A tryptophan near the end of the target's C-terminal helix was the most distinctive residue of this site, its broad indole ring surrounded by nanobody side chains. The target was a ParE-like toxin domain-containing protein, possibly just one domain of it.

Target sequence: MSQRSQTLTEGLVAPVNVPEPYRRKAVRQLTLFRCGKNNFTRITANGADYLKIDIGLFWRLLSKNSGKDWELMTHERYSKAIWK

Starting nanobody: QVQLQESGGGLVQPGGSLRLSCAASGFAIRDNDMYWVRQAPEKGLEWVSTITYIGGLKYYKDSVKGRFTVSRDNAKNTLYLQMNSLKPEDAAQYYCATLVLDGGRYRSYRGQGTQVTVSS

The two are predicted to dock like this:
Amino acid sequence: MSQRSQTLTEGLVAPVNVPEPYRRKAVRQLTLFRCGKNNFTRITANGADYLKIDIGLFWRLLSKNSGKDWELMTHERYSKAIWK
Amino acid sequence: QVQLQESGGGLVQPGGSLRLSCAASGFAIRDNDMYWVRQAPEKGLEWVSTITYIGGLKYYKDSVKGRFTVSRDNAKNTLYLQMNSLKPEDAAQYYCATLVLDGGRYRSYRGQGTQVTVSS
């Protein structure tokens, strides 16, 4: 029962089992971010800085390096990542 | 100013139950995602549960699903964690936590915690 990852576009990884509509939305939102749209939230938690983009209610894009690289993840994994 | 105050911890036997409370002030819990996190001695912080402000969606760490229930009372500005079927591995200091907008950035806050001890 391994969780495998895929690269959706340069600087964006996601689990291989993400439903296609959410993959499309994640790529679109990252493209808008890279074009300068303010579609993200800045978070400082536990001494670490993150950027987050909401992808519907259940998915999140998270960057741990100021928007250079992003991971698409479930809300559960996002919660675990920011509170460790 | 943001403050969170946990209560309801204690000593319980395996299989027992506790209900934790978190009284919030300085912000409205109806406008913020709320979290339960825990920390055992010499361990890192571990996420346990989330309740979202939009939709009241509830998320749980896999090992507590079916045993723990997060809830909130927006009128009392209080978050709850009902913990049933407690196991020794659940023993920890439990904190409620949130992110609140401060200076153009969401910043993390947590309370001083409440101790849960599970022993046979």
């Amino acid at each position: 029962m391994s969780q495998r990852s895929q690269t959706l576009t340069e600087g964006l990884v996601a689990p291989v089992n993400v439903p296609e509509p959410y993959r499309r939305k994640a790529v679109r939102q990252l493209t808008l971010f890279r074009c300068g749209k303010n579609n993200f939230t800045r978070i400082t938690a536990n001494g670490a800085d993150y950027l987050k983009i909401d992808i519907g209610l259940f998915w999140r894009l998270l960057s741990k390096n100021s928007g250079k690289d992003w991971e698409l993840m479930t809300h559960e994994r996002y919660s675990k990542a920011i509170w460790k | 100013q943001v403050q969170l105050q946990e209560s309801g911890g204690g000593l319980v036997q395996p299989g027992g139950s506790l209900r934790l409370s978190c009284a919030a002030s300085g912000f409205a819990i109806r406008d913020n995602d709320m979290y339960w996190v825990r920390q055992a001695p010499e361990k890192g912080l571990e996420w346990v549960s989330t309740i979202t402000y939009i939709g009241g969606l509830k998320y749980y760490k896999d090992s507590v699903k079916g045993r723990f229930t997060v809830s909130r009372d927006n009128a009392k500005n209080t978050l709850y964690l009902q913990m049933n079927s407690l196991k020794p591995e659940d023993a920890a200091q439990y904190y409620c936590a949130t992110l609140v907008l401060d200076g153009g950035r969401y910043r993390s806050y947590r309370g001083q915690g409440t101790q849960v001890t599970v022993s046979s």

Every structure and every verdict on binding here came from computation, not from experiment. Residues are numbered sequentially along each chain, rather than by an antibody scheme.

In the starting model, that tryptophan, target Trp83, lay against the binder's Tyr35, Val37, Trp47, Ala97, Leu99 and Ser108. In the binder's CDR2 loop, Thr50 hydrogen-bonded to target Ser79, Thr52 touched target His75, and Tyr59 rested on target His75 and Glu76. The CDR3 loop paired its backbone with a target strand at Arg42 and Thr44. Each mutant carried one or two swaps in the binder and was compared with the incumbent, the best design up to that point.

## Mutant 1: positions 59 and 109

Swapping tyrosine 59 to glutamate and tyrosine 109 to phenylalanine ranked far worse. Tyr59 had covered target His75 and Glu76, while Tyr109 only grazed target Trp83. The mutant could not be placed reliably. A carboxylate beside Glu76 may have been repelled, but neither swap was tested alone.

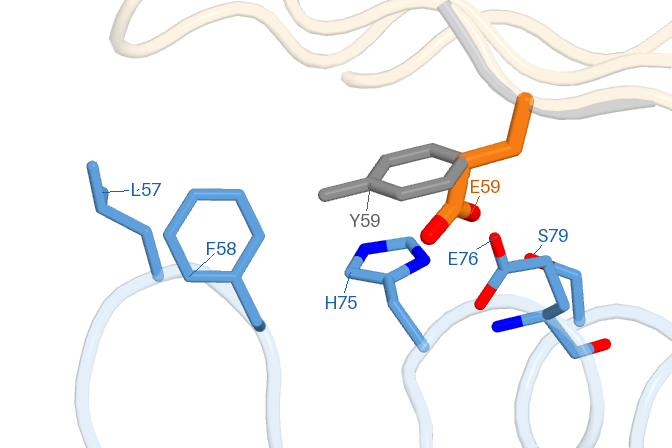
Tyrosine 59 to glutamate, overlaid on the earlier pose near target His75 and Glu76, with the old side chain gray, the new one orange and target residues blue. These views use one predicted model apiece and draw its polar contacts as dashes; the text goes by what most predictions agree on, which may be fewer bonds.

## Mutant 2: position 52

Changing threonine 52 to arginine also ranked far worse. The compact threonine had sat against target His75, and the long, charged replacement left this design without a trustworthy pose, so there were no new contacts to explain the drop.

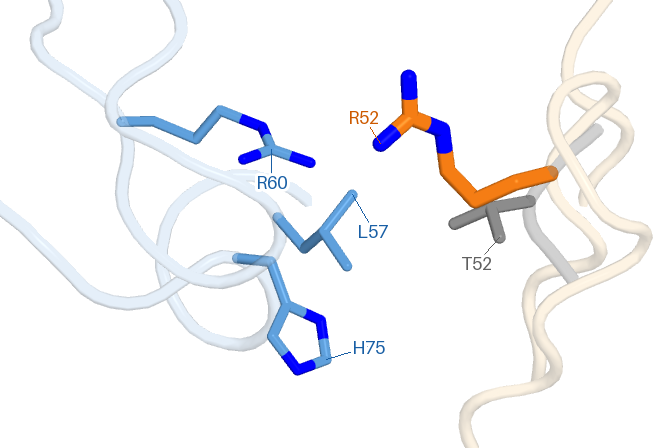
Threonine 52 to arginine, with target Leu57, Arg60 and His75.

## Mutant 3: position 59

With tyrosine 59 to arginine, the design ranked far worse. The ring that had lain on target His75 and Glu76 was gone, and no convincing pose emerged. A positive charge might seem a natural partner for Glu76, but it apparently could not stand in for tyrosine's packing.

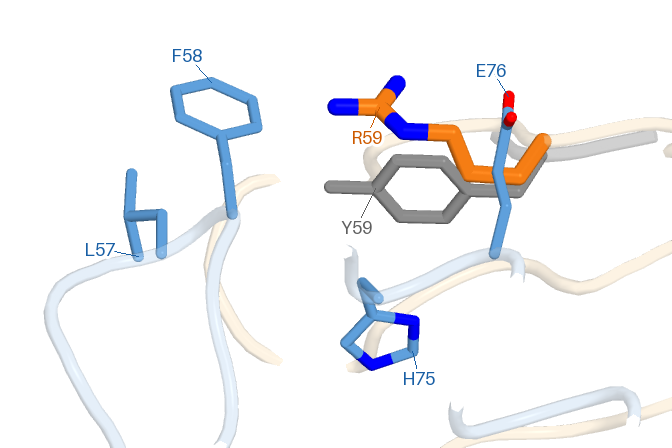
Tyrosine 59 to arginine, near target Phe58, His75 and Glu76.

## Mutant 4: position 101

The swap of leucine 101 to proline ranked far better and became the incumbent. Neither residue made a lasting contact with the target. Nearby packing actually thinned, as binder Arg105 eased off target Ile43 and Thr44, and binder Tyr106 off Ile43. The contacts therefore did not explain the gain. Proline restricts the backbone, and may have favored a useful CDR3 shape.

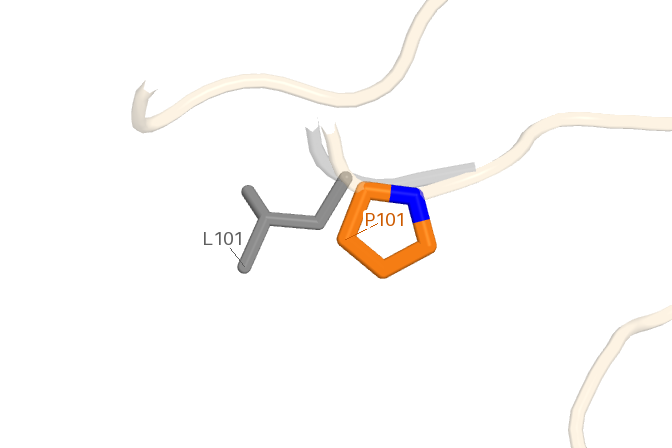
Leucine 101 to proline, with no target residue near enough to draw.

## Mutant 5: positions 59 and 99

Pairing tyrosine 59 to histidine with leucine 99 to valine ranked far worse than the new incumbent. The nanobody adopted a different pose, in which His59 had no consistent partner. Leu99 had touched target Ile43 and Trp83, whereas Val99 met target Val27 and Thr31. Shrinking both side chains may have undermined the original fit, though their effects could not be separated.

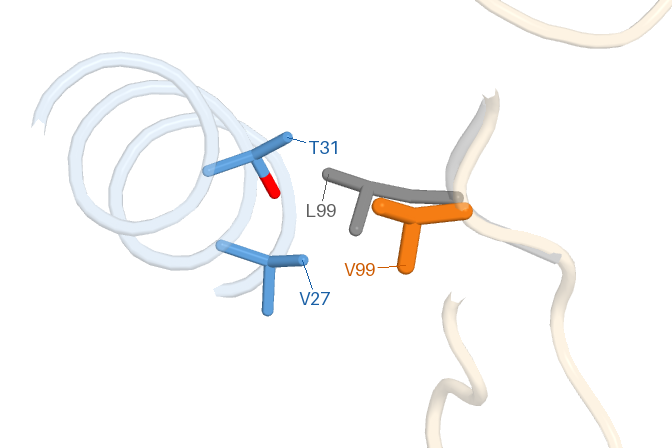
Leucine 99 to valine by target Val27 and Thr31, with the old binder overlaid on the new pose.

## Mutant 6: positions 100 and 108

Together, valine 100 to leucine and serine 108 to glycine ranked better, and both were carried forward alongside Pro101. Position 100 had no stable target contact before or after. Gly108 kept the backbone hydrogen bond with target Thr44, but gave up serine's packing on target Ala45 and Trp83 and its bond to the Asn46 backbone.

In exchange, binder Leu45 reached target Asn46 and binder Leu99 reached target Ala45. Removing a side chain perhaps let these neighbors settle closer, although Leu100 may also have contributed.

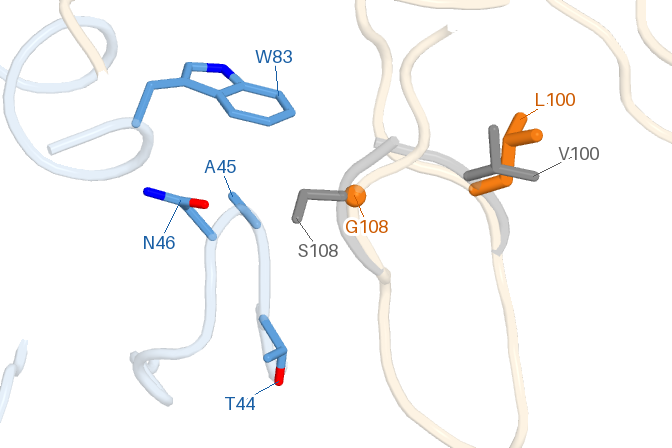
Serine 108 to glycine and valine 100 to leucine, with target Thr44, Ala45, Asn46 and Trp83.

## Mutant 7: positions 107 and 108

A mutant combining arginine 107 to tyrosine and glycine 108 to alanine ranked worse. Tyr107 leaned on target Thr44, which arginine had only brushed. Ala108 kept the backbone bond and touched target Ala45 and Trp83, but the contacts just gained by binder Leu45 and Leu99 disappeared. This echoed the serine version and suggested that even a methyl group acted as a spacer, with the caveat that position 107 changed too.

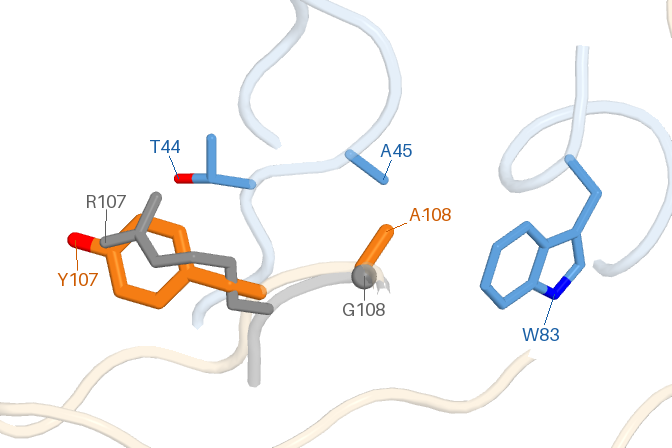
Glycine 108 to alanine and arginine 107 to tyrosine, beside target Thr44, Ala45 and Trp83.

## Mutant 8: positions 35 and 52

Swapping tyrosine 35 to arginine and threonine 52 to serine ranked far worse. In the incumbent, Tyr35 lay against target Ser79 and Trp83, and Thr52 against target His75. The mutant had no dependable pose. Trading an aromatic ring for a charge beside Trp83 was a plausible cause, but not an isolated one.

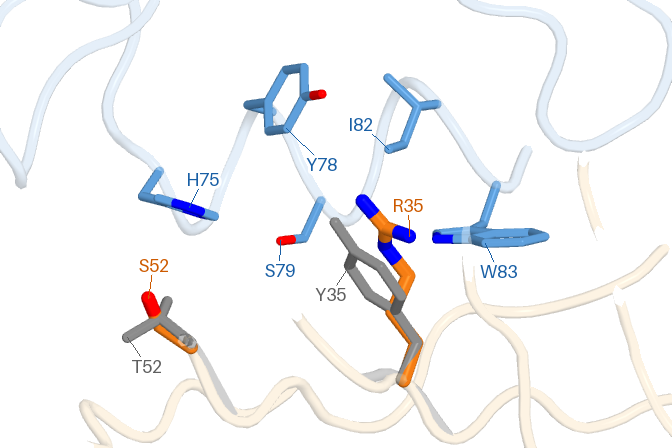
Tyrosine 35 to arginine and threonine 52 to serine, overlaid on the earlier pose near target His75, Ser79 and Trp83.

## Mutant 9: positions 50 and 107

The design ranked worse with threonine 50 to leucine and arginine 107 to glutamine. Leucine, lacking a hydroxyl, lost the hydrogen bond to target Ser79 and touched target His75 instead, while binder Thr52 lost its contact there. Gln107 packed against target Thr44 and bonded to its backbone. Those additions seemingly did not make up for the disturbance along the helix.

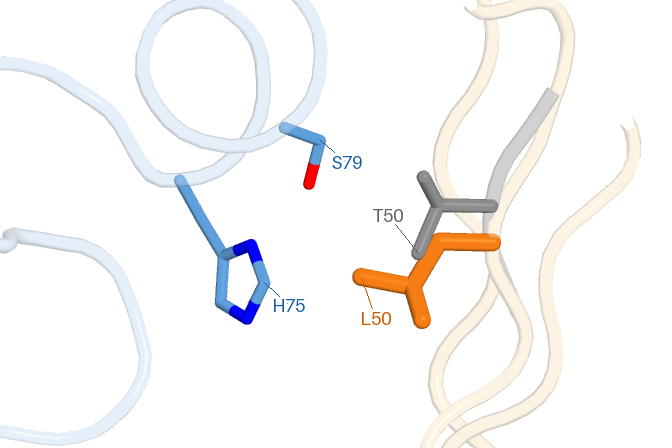
Threonine 50 to leucine, with target His75 and Ser79.

## Mutant 10: position 52

Made on the current incumbent, threonine 52 to arginine ranked better and was kept. Arg52 preserved the packing on target His75 and reached far enough to hydrogen-bond to the backbone of target Leu57. That bond apparently outweighed the cost of approaching another positive charge, target Arg60.

The same swap had ranked far worse in mutant 2. The only differences were Leu100, Pro101 and Gly108, so the value of this CDR2 residue depended on CDR3, perhaps because a better-seated nanobody could accommodate the long side chain.

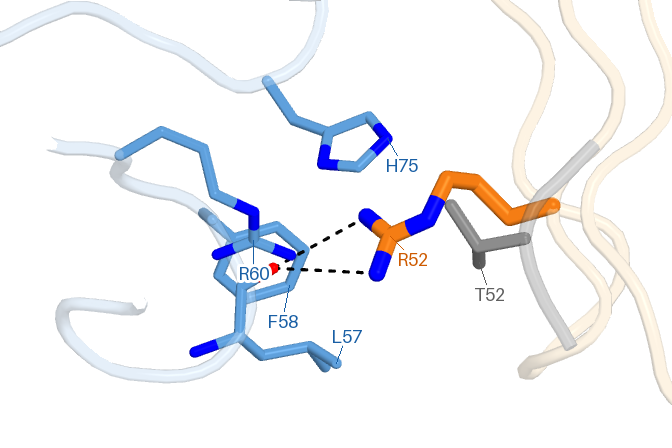
Threonine 52 to arginine, among target Leu57, Phe58, Arg60 and His75.

## Mutant 11: position 59

Changing tyrosine 59 to phenylalanine ranked far worse. Without its hydroxyl, the ring still met target His75 but touched target Phe58 in place of Glu76. Farther away, binder Leu45 lost target Trp83 and binder Leu99 lost target Ala45. An aromatic ring alone was not enough, and the polar tip probably helped position it beside the acidic Glu76.

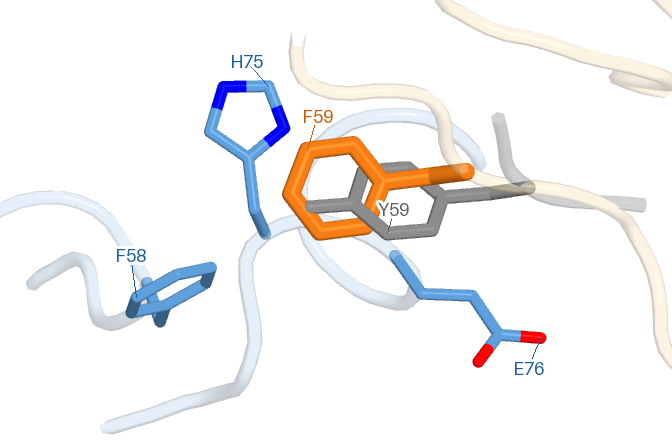
Tyrosine 59 to phenylalanine, next to target Phe58, His75 and Glu76.

## Mutant 12: positions 52 and 97

The combination of arginine 52 to alanine and alanine 97 to proline ranked far worse. Ala52 reached neither His75 nor Leu57 on the target. Pro97 still touched target Trp83, though binder Leu99 came away from target Ala45. The lost arginine contacts, backbone strain from proline, or both could have been responsible.

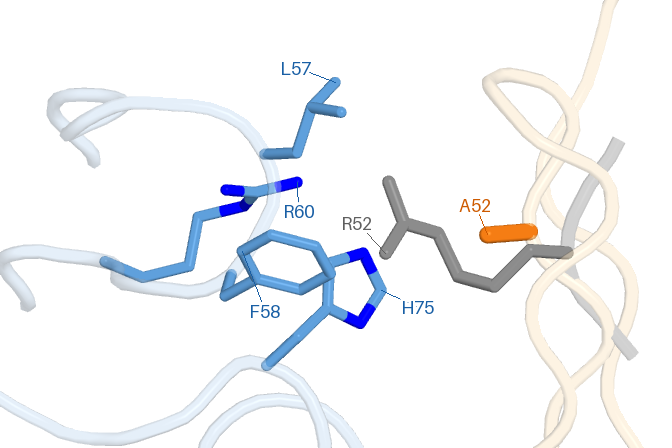
Arginine 52 to alanine, with target Leu57, Arg60 and His75.

## Mutant 13: positions 35 and 104

With tyrosine 35 to proline and glycine 104 to leucine, the mutant ranked far worse. Pro35 retained target Trp83 but not Ser79, and position 104 only skimmed target Arg42 either way. Binder Thr50 lost its bond to Ser79, and binder Leu45 left target Asn46 and Trp83, although binder Arg107 gained packing on target Thr44. The losses along the helix pointed toward position 35 without proving it.

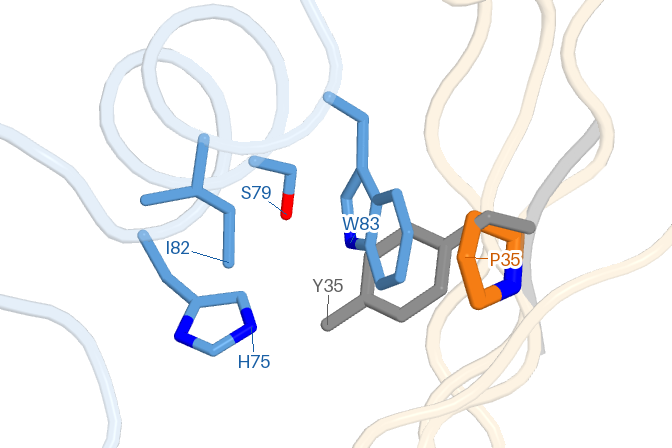
Tyrosine 35 to proline, facing target Ser79, Ile82 and Trp83.

## Mutant 14: positions 52 and 107

Swapping arginine 52 to leucine and arginine 107 to histidine ranked far worse. Leu52 still rested on target His75, but its hydrocarbon side chain could not bond to the backbone of target Leu57. His107 stayed at the fringe of target Thr44. Binder Ile54, Leu45 and Leu99 lost target Leu57, Asn46 and Ala45, respectively. Packing alone seemed a poor substitute for what Arg52 offered, though His107 may have shared the blame.

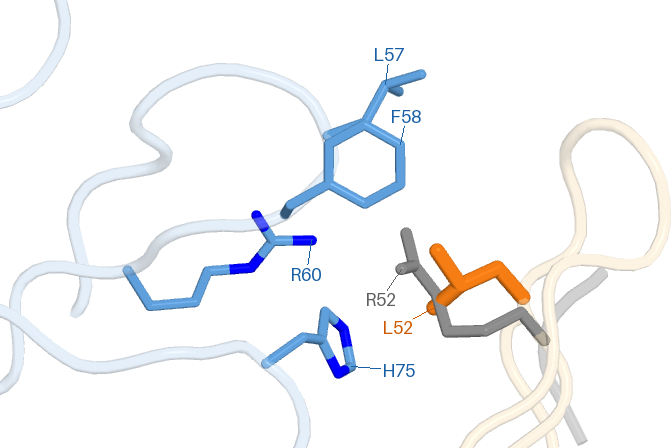
Arginine 52 to leucine, near target Leu57, Phe58 and His75.

## Mutant 15: positions 35 and 59

The pair of tyrosine 35 to asparagine and tyrosine 59 to tryptophan ranked far worse. Like proline before it, Asn35 kept target Trp83 and lost Ser79. Like phenylalanine, Trp59 met target Phe58 and His75 but not Glu76. The hydrogen bonds from binder Thr50 and Arg52 also vanished, as did binder Leu45's contact with target Asn46. Either swap could have loosened the fit.

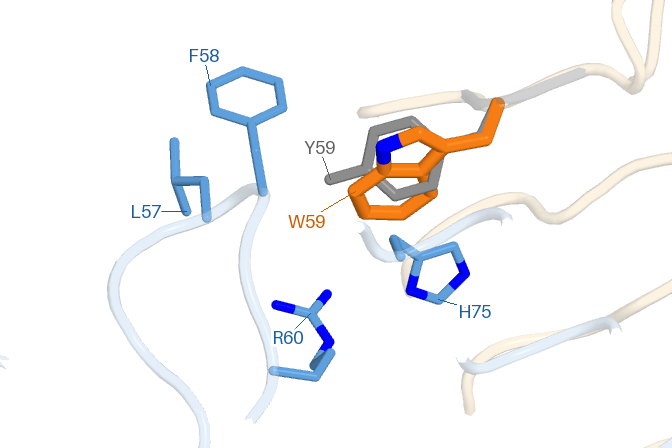
Tyrosine 59 to tryptophan by target Phe58 and His75, with the old binder overlaid on the new pose.

## Mutant 16: positions 52 and 59

A far worse ranking followed arginine 52 to tyrosine combined with tyrosine 59 to asparagine. Tyr52 packed against and hydrogen-bonded to target His75, but made no bond to target Leu57. Asn59 touched His75 without reaching target Glu76. Binder Ile54 and Leu99 also lost target Leu57 and Ala45. The new bond apparently could not repay these losses.

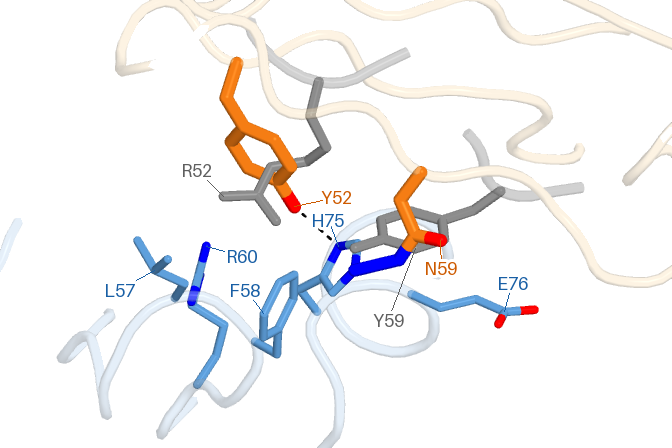
Arginine 52 to tyrosine and tyrosine 59 to asparagine, with target Leu57, His75 and Glu76.

## Mutant 17: position 52

On its own, arginine 52 to alanine ranked far worse. The short side chain lost both target His75 and the bond to target Leu57, and binder Leu45 slipped off target Asn46. Relief from like charges, at target Arg60 and between binder Asp62 and target Glu76, did not compensate. Removing Arg52 was thus enough for a large drop, even without the proline of mutant 12.

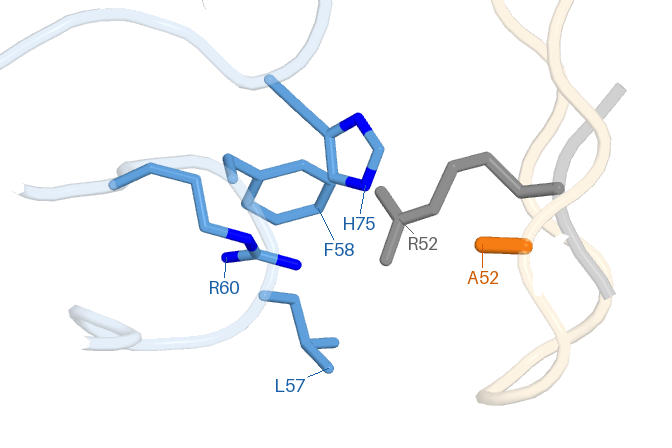
Arginine 52 to alanine, beside target Leu57, Phe58, Arg60 and His75.

## What the predictions favored

The best design overall was mutant 10, which ranked far better than the start and had a confidently predicted interface. It carried threonine 52 to arginine, valine 100 to leucine, leucine 101 to proline and serine 108 to glycine.

Final nanobody: QVQLQESGGGLVQPGGSLRLSCAASGFAIRDNDMYWVRQAPEKGLEWVSTIRYIGGLKYYKDSVKGRFTVSRDNAKNTLYLQMNSLKPEDAAQYYCATLLPDGGRYRGYRGQGTQVTVSS

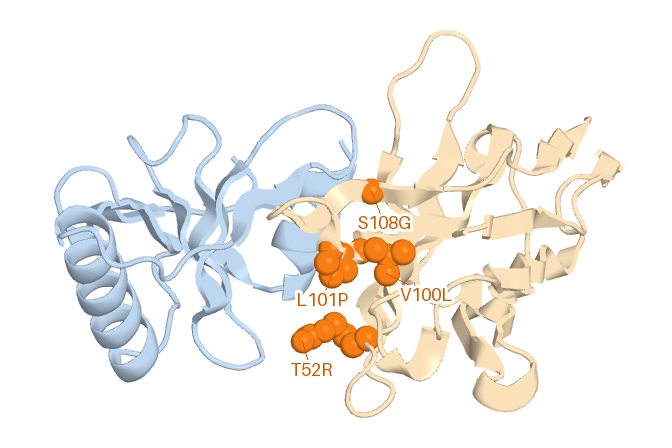
The whole final complex, with the target pale blue, the binder pale orange and the side chains that differ from the start as orange spheres.

The predictions favored a hydrophobic and aromatic cradle for target Trp83, built from binder Tyr35, Val37, Leu45, Trp47, Ala97 and Leu99. Along the same helix, they favored a small hydroxyl-bearing residue at binder position 50 for target Ser79, and specifically tyrosine at 59 for target His75 and Glu76. Every mutant that replaced Tyr35 or Tyr59 ranked far worse, although Tyr35 was never changed alone.

At the target strand, the preferred binder used the backbone of Tyr106 and Gly108 to pair with target Arg42 and Thr44, with proline at 101 possibly shaping the loop. Salt bridges joined binder Arg105 to target Asp49 and binder Lys65 to target Glu76. Arginine at 52, long enough to lie on target His75 and bond to target Leu57, was favored only once the CDR3 swaps were in place.

By these predictions, the things to avoid were replacing Tyr59, even with another aromatic, and trimming Arg52 once it was established. On the weaker evidence of paired swaps, so were a charged or small residue at 35, a purely hydrophobic one at 50 or 52, and added bulk at 108.